A protein surface that sets an exposed β-strand edge beside greasy helical side chains poses a double chemical problem: a binder has to offer hydrogen bonds to the backbone while fitting against the nonpolar groups next to it. The target here, a universal stress protein from Nitrososphaerota, presents such a site.

Target sequence: MKQKTSPKILVAIDESEYSRRAFQYACMIALNKELPLQIVNVIEEHATVGRSILRELENSSKQILHKYQARAKLLGVASVSTVQSKGNPAEEILKIANIKNIDTVVVGSRGRYTTSKDILLGSNSYKLVHYSKCTVIVVR

The starting design is a 90-residue minibinder: MTEEEREERLRRMREQAKVYRRVFGLDDPDIDPETLLRILKEIGRGGDVQVAYRDENGELQIPPPPGEFDAELVDELSPEEVKDIWFSDD

All structures and effects described here come from computation, and none from experiment. In the starting model, the binder's first strand pairs with the target backbone at Val136, Val138 and Arg140, while its first two helices meet the target helix bearing Tyr25, Met28, Ile29 and Asn32. Each candidate adds mutations to the current lead, initially this design, and is compared with it.

The first candidate combines Glu42→Ser, Asp48→Tyr and Pro64→Ala. Binder Glu42 has no lasting contact, Asp48 pairs backbones with target Arg140, and Pro64 grazes target Ser116. Predicted stability is essentially unchanged. Tyr48 keeps the hydrogen bond, which needs no particular side chain, and leans on target Ile119 and Arg140 without evident benefit.

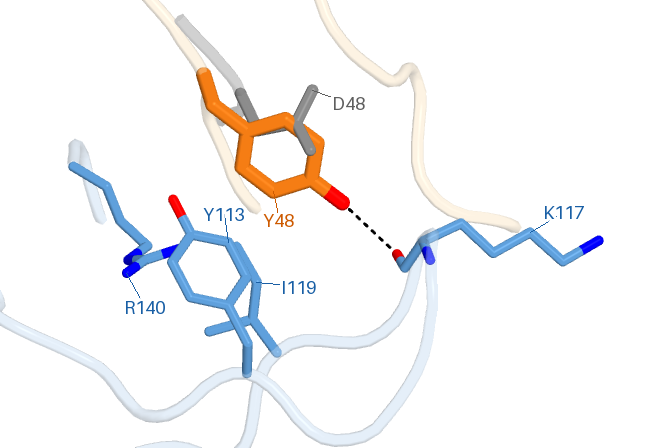
Asp48→Tyr, with the old side chain in gray, the new one in orange, and target Tyr113, Lys117, Ile119 and Arg140 in blue. Only one of the repeated predictions is pictured each time, with dashes for its possible hydrogen bonds; some don't hold up in repeat predictions, and the text doesn't count them.

Next come Arg54→Val and Leu60→Ile. The arginine hydrogen-bonds to the backbone of target His130 and Ser132, and the leucine, on the binder's second strand, rests against that histidine. The pair is expected to hurt badly. No reliable bound arrangement emerges. Valine cannot reproduce arginine's side-chain hydrogen bonds, a plausible cause, although isoleucine's different branching may contribute.

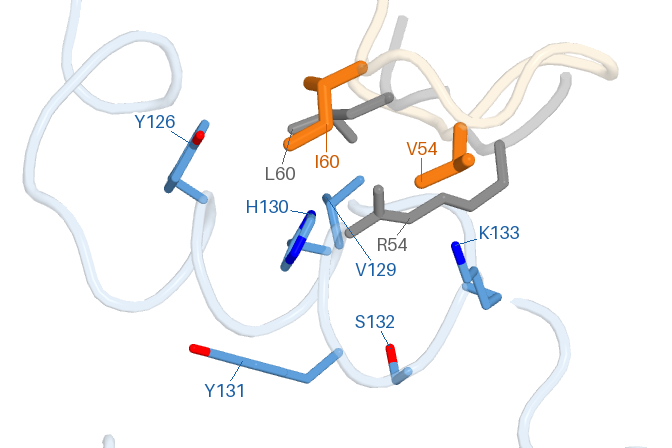
Arg54→Val and Leu60→Ile near target Val129, His130 and Ser132.

Val23→Ala and Ala52→Gly shorten side chains that touch target Ile137 and Val129, respectively. Together they are expected neither to help nor to hurt. Ala23 only brushes target Ile29 and Ile137, while Gly52 loses its packing but keeps the backbone bond to target Val136. These small nonpolar contacts appear dispensable while the strands stay paired.

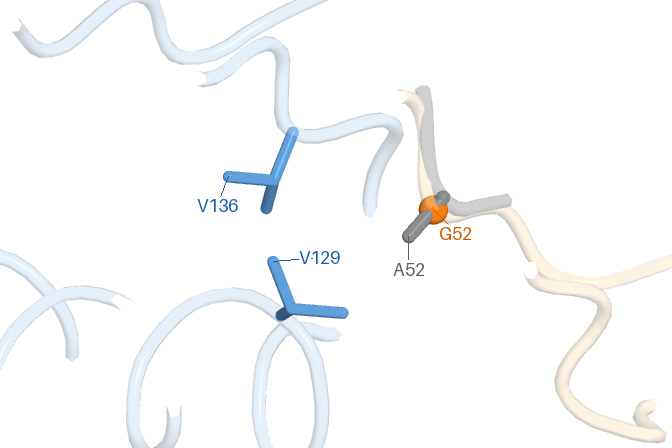
Ala52→Gly beside target Val129 and Val136.

Another candidate carries Phe24→Tyr and Ile62→Ala. The phenylalanine nestles among target Tyr25, Met28 and Ile29, its backbone bonded to Asn32, and the isoleucine touches target Val129. These mutations are predicted to destabilize the complex. The binder's placement becomes uncertain. A hydroxyl may be costly to bury in that nonpolar patch, but trimming Ile62 could also be responsible.

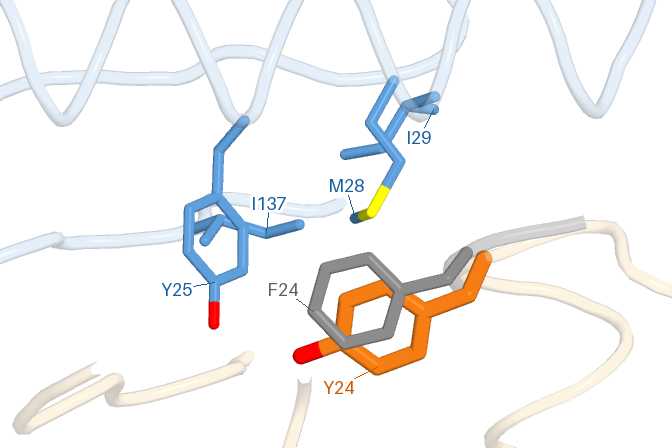
Phe24→Tyr among target Tyr25, Met28, Ile29 and Ile137.

Phe24→Met replaces the same ring, alongside Ile39→Leu and Gln50→Asp. Binder Ile39 skims target Met28 and Asn32, while Gln50 lies against target Ile119 and pairs backbones with Val138. This set is expected to hurt. Met24 retains the ring's partners, and binder Asp50 and Asp48 form salt bridges with target Arg140 and Arg21, respectively. However, the Ile119 contact disappears, as does the hydrogen bond from binder Gly47 to target Tyr25. New charge pairs may not repay lost packing.

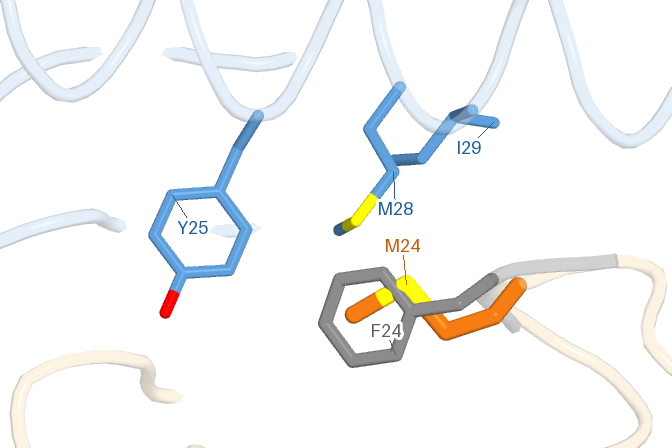
Phe24→Met against target Tyr25, Met28 and Ile29.

In the binder's loops, Gly25→His and Pro64→Arg alter fringe contacts, the glycine's with target Asn32 and Lys33 and the proline's with target Ser116. The prediction is a less stable complex. With no dependable model of the contacts, the cause is unclear, though glycine can adopt backbone angles that would strain histidine.

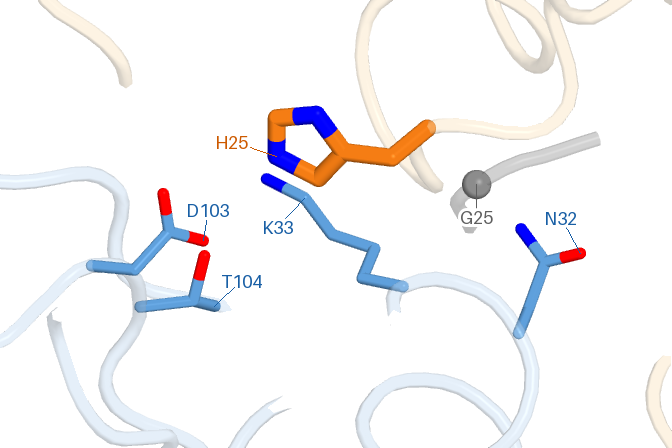
Gly25→His near target Asn32, Lys33, Asp103 and Thr104.

Phe24→Trp, Asp48→Glu and Ala52→Leu enlarge residues that meet the target's helical patch, Arg140 and Val129, respectively. The combination is predicted to destabilize the complex, and the binder finds no well-defined position. Crowding by tryptophan or leucine is a reasonable guess, but their effects cannot be separated.

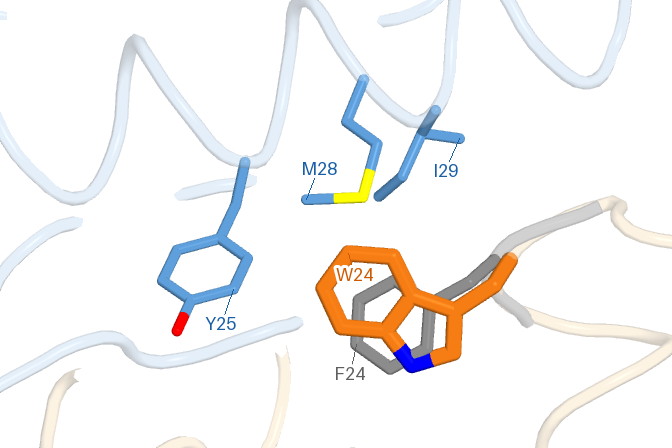
Phe24→Trp beside target Tyr25, Met28 and Ile29.

Lys18→Arg, in the binder's first helix, and Pro65→Gly, in a loop, change residues with no persistent hold on the target. Their expected effect is negligible. Neither replacement engages the target either. Elsewhere, binder Asp48 settles against target Arg140, Gly47 loses its bond to target Tyr25, and Val49 leaves target Ile137.

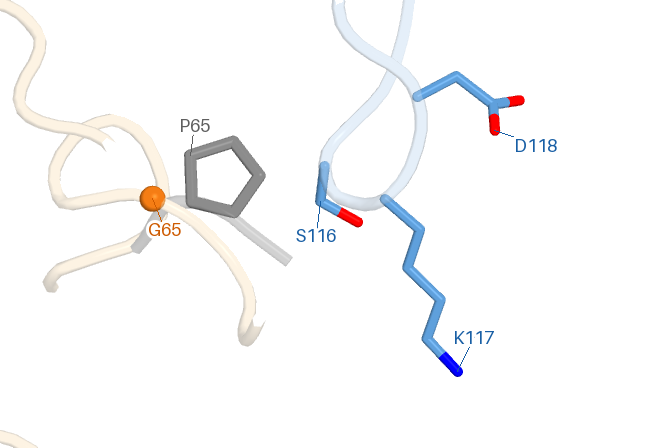
Pro65→Gly with target Ser116, Lys117 and Asp118.

The next candidate brings Leu26→Ile, Ile43→Leu and Tyr53→Trp, at positions touching target Asn32, Met28 and Thr135, respectively. The complex is predicted to be about as stable as before. Ile26 draws back from Asn32, Leu43 shifts to target Tyr25, and Trp53 stays on Thr135. These conservative swaps seem to exchange contacts of similar worth.

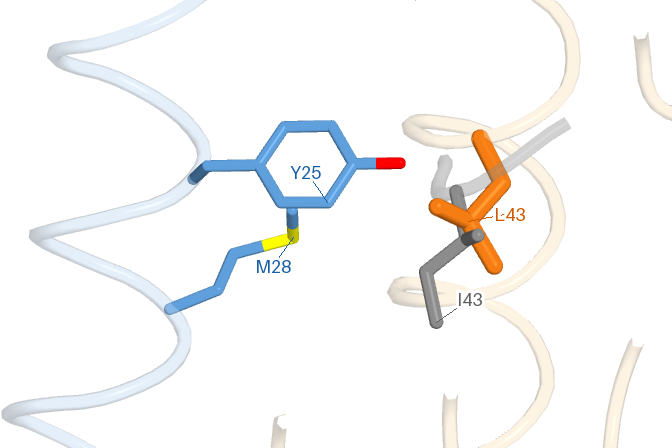
Ile43→Leu next to target Tyr25 and Met28.

Gln50→Ser and Ala52→Pro fall in the binder's first strand, where the original residues pair with target Val138 and Val136 and touch target Ile119 and Val129. They are predicted to destabilize the complex severely. No convincing interface remains. Proline lacks the amide hydrogen used in strand pairing, making it the likelier culprit, though serine also offers less packing surface.

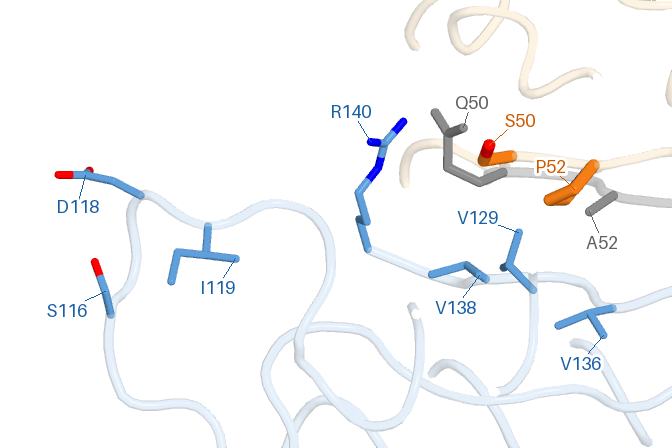
Gln50→Ser and Ala52→Pro with target Ile119, Val129, Val136 and Val138.

Phe24→Val, Gly25→Gln and Ala52→Leu revisit the ring on the target helix, the glycine near target Asn32 and Lys33, and the methyl on target Val129. This trio is expected to hurt greatly. The modelled placement is too uncertain to read. Valine may underfill the ring's space, and leucine may be too long for its own.

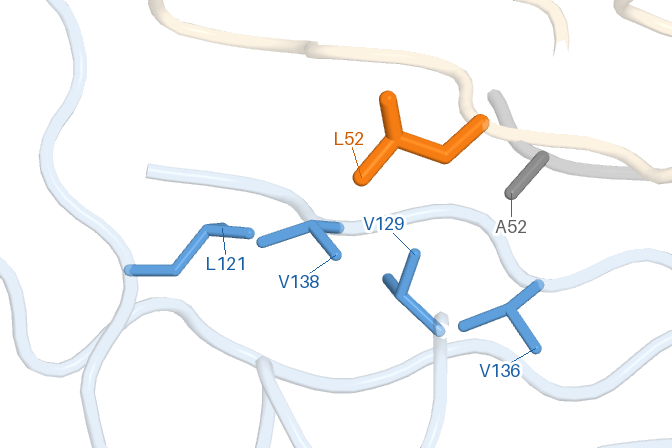
Ala52→Leu amid target Leu121, Val129, Val136 and Val138.

The starting design, still the current lead, now receives Ile43→Leu and Gln50→Met, at residues that contact target Met28 and Ile119, respectively. The pair is predicted to stabilize the complex, and this candidate becomes the current lead. Leu43 spans target Tyr25 and Met28, while Met50 keeps its backbone bond and lies against target Val129 and Val138. Binder Leu60 replaces Ile62 on target Val129, and Gly47 loses its bond to target Tyr25. Methionine's flexible, nonpolar chain probably suits this greasy surface. Leu43 appeared earlier without net gain, which points toward Met50 but does not isolate it.

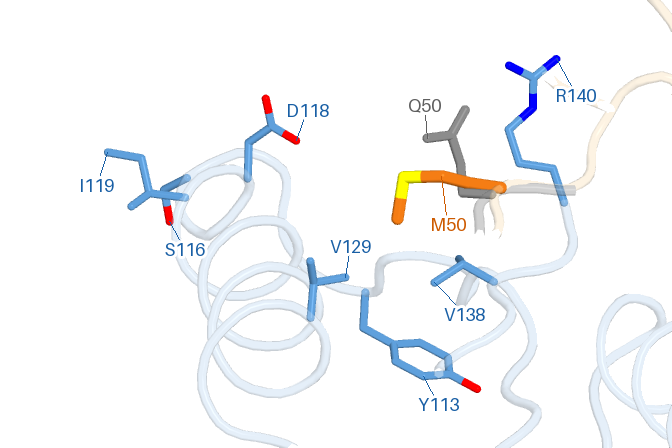
Gln50→Met near target Ile119, Val129, Val138 and Arg140.

Gly46→Tyr and Val51→Phe follow. The glycine sits in a loop without a regular partner, and the valine lightly touches target Thr135, Val136 and Ile137. Little change in stability is predicted. Tyr46 hydrogen-bonds to target Gln24 and covers Tyr25 and Met28, and Phe51 reaches target Ile137. Yet binder Phe24 loses Met28 and Leu43 loses Tyr25, so the added rings may largely displace existing contacts. Neither is kept.

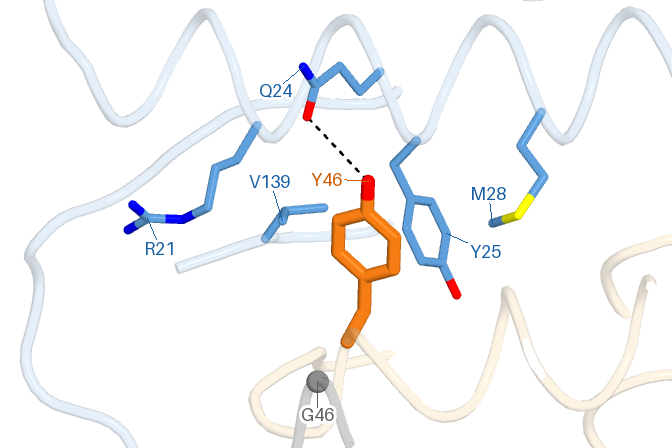
Gly46→Tyr with target Arg21, Gln24, Tyr25 and Met28.

Asp28→Asn, Pro63→Val and Val82→Ile lie in a binder loop, the second strand and the fourth helix, all without sustained target contact. They are expected to help, and all three pass into the current lead. The new residues also stay off the target, although binder Glu42 gains a hydrogen bond to target Tyr25. Direct contacts do not explain the result; a subtle adjustment of the binder's fold is possible.

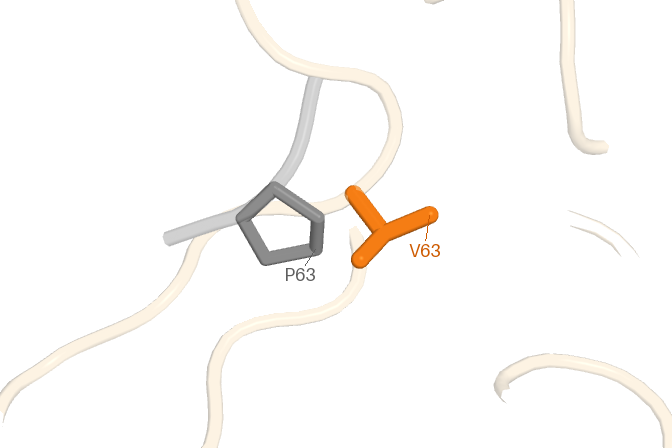
Pro63→Val, with the old binder laid onto the new pose and no target residue near enough to draw.

Val49→Trp and Tyr53→Gln change strand residues that rest on target Tyr25 and Thr135, respectively. A large destabilization is predicted. Both contacts survive, and Trp49 adds target Val139, but binder Val23 loses target Thr135 and Ile137, and Phe24 loses its backbone bond to target Asn32. The bulky indole may push the binder's first helix out of place, though removing the Tyr53 ring could matter too.

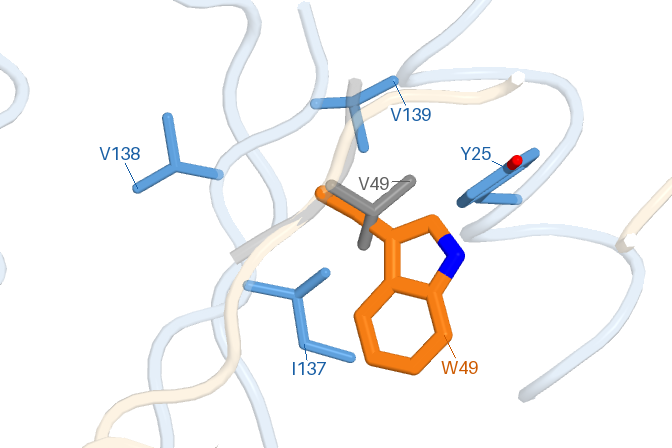
Val49→Trp among target Tyr25, Ile137, Val138 and Val139.

Arg22→Gln and Ala52→Val act on a helix residue whose backbone bonds to target Lys33 and on the strand residue facing target Val129. They are predicted to stabilize the complex, and both join the current lead. The partners stay the same, including the backbone pairing with target Val136. Valine favors β-strands and may fill the space more snugly than alanine or glycine without leucine's reach, but Gln22 could share the credit.

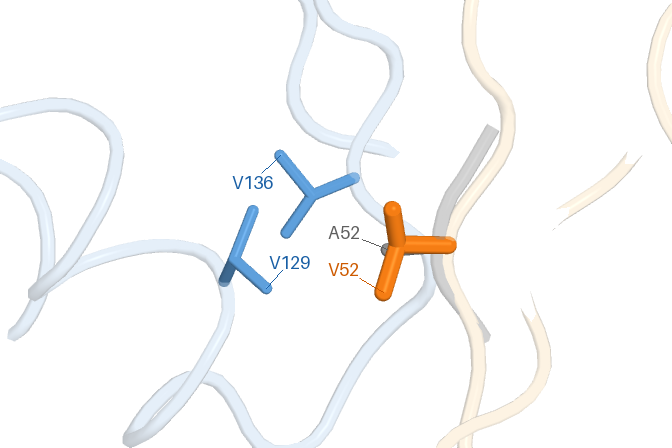
Ala52→Val against target Val129 and Val136.

This candidate is the best overall, carrying Arg22→Gln, Asp28→Asn, Ile43→Leu, Gln50→Met, Ala52→Val, Pro63→Val and Val82→Ile. Its interface is modelled with confidence, and its complex is predicted to be far more stable than the starting one.

Final sequence: MTEEEREERLRRMREQAKVYRQVFGLDNPDIDPETLLRILKELGRGGDVMVVYRDENGELQIVPPPGEFDAELVDELSPEEIKDIWFSDD

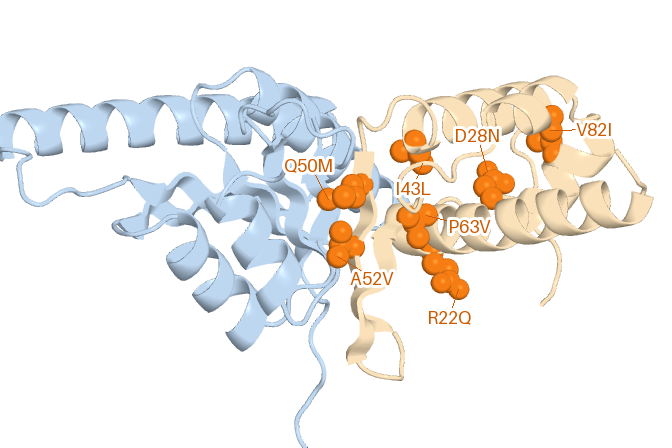
The whole final complex, with the target in pale blue, the binder in pale orange, and side chains that differ from the start as orange spheres.

For this target, the predictions favor a binder whose backbone at positions 48, 50 and 52 pairs with target Arg140, Val138 and Val136. Position 48 accepts aspartate or tyrosine. Position 50 does best with a flexible nonpolar chain, methionine, which in the final model meets target Ile119, Leu121 and Val138. Compact valines suit position 52, against target Val129, and position 49, against target Tyr25, while an aromatic ring at 53 covers target Thr135.

On one side of that strand, the favored design places Phe24 among target Tyr25, Met28, Ile29 and Ile137, followed by glycine, with binder Glu42 and Leu43 also engaging target Tyr25. On the other, Arg54 bonds to the backbone of target His130, and Leu60 lies across target Val129 and His130.

The predictions argue against proline or leucine at binder position 52, tryptophan at 49, short polar residues at 50, and replacing Phe24, Gly25 or Arg54, although each warning rests on mutations made in combination. Overall, they favor intact strand pairing and closely fitting nonpolar side chains over added bulk or extra salt bridges.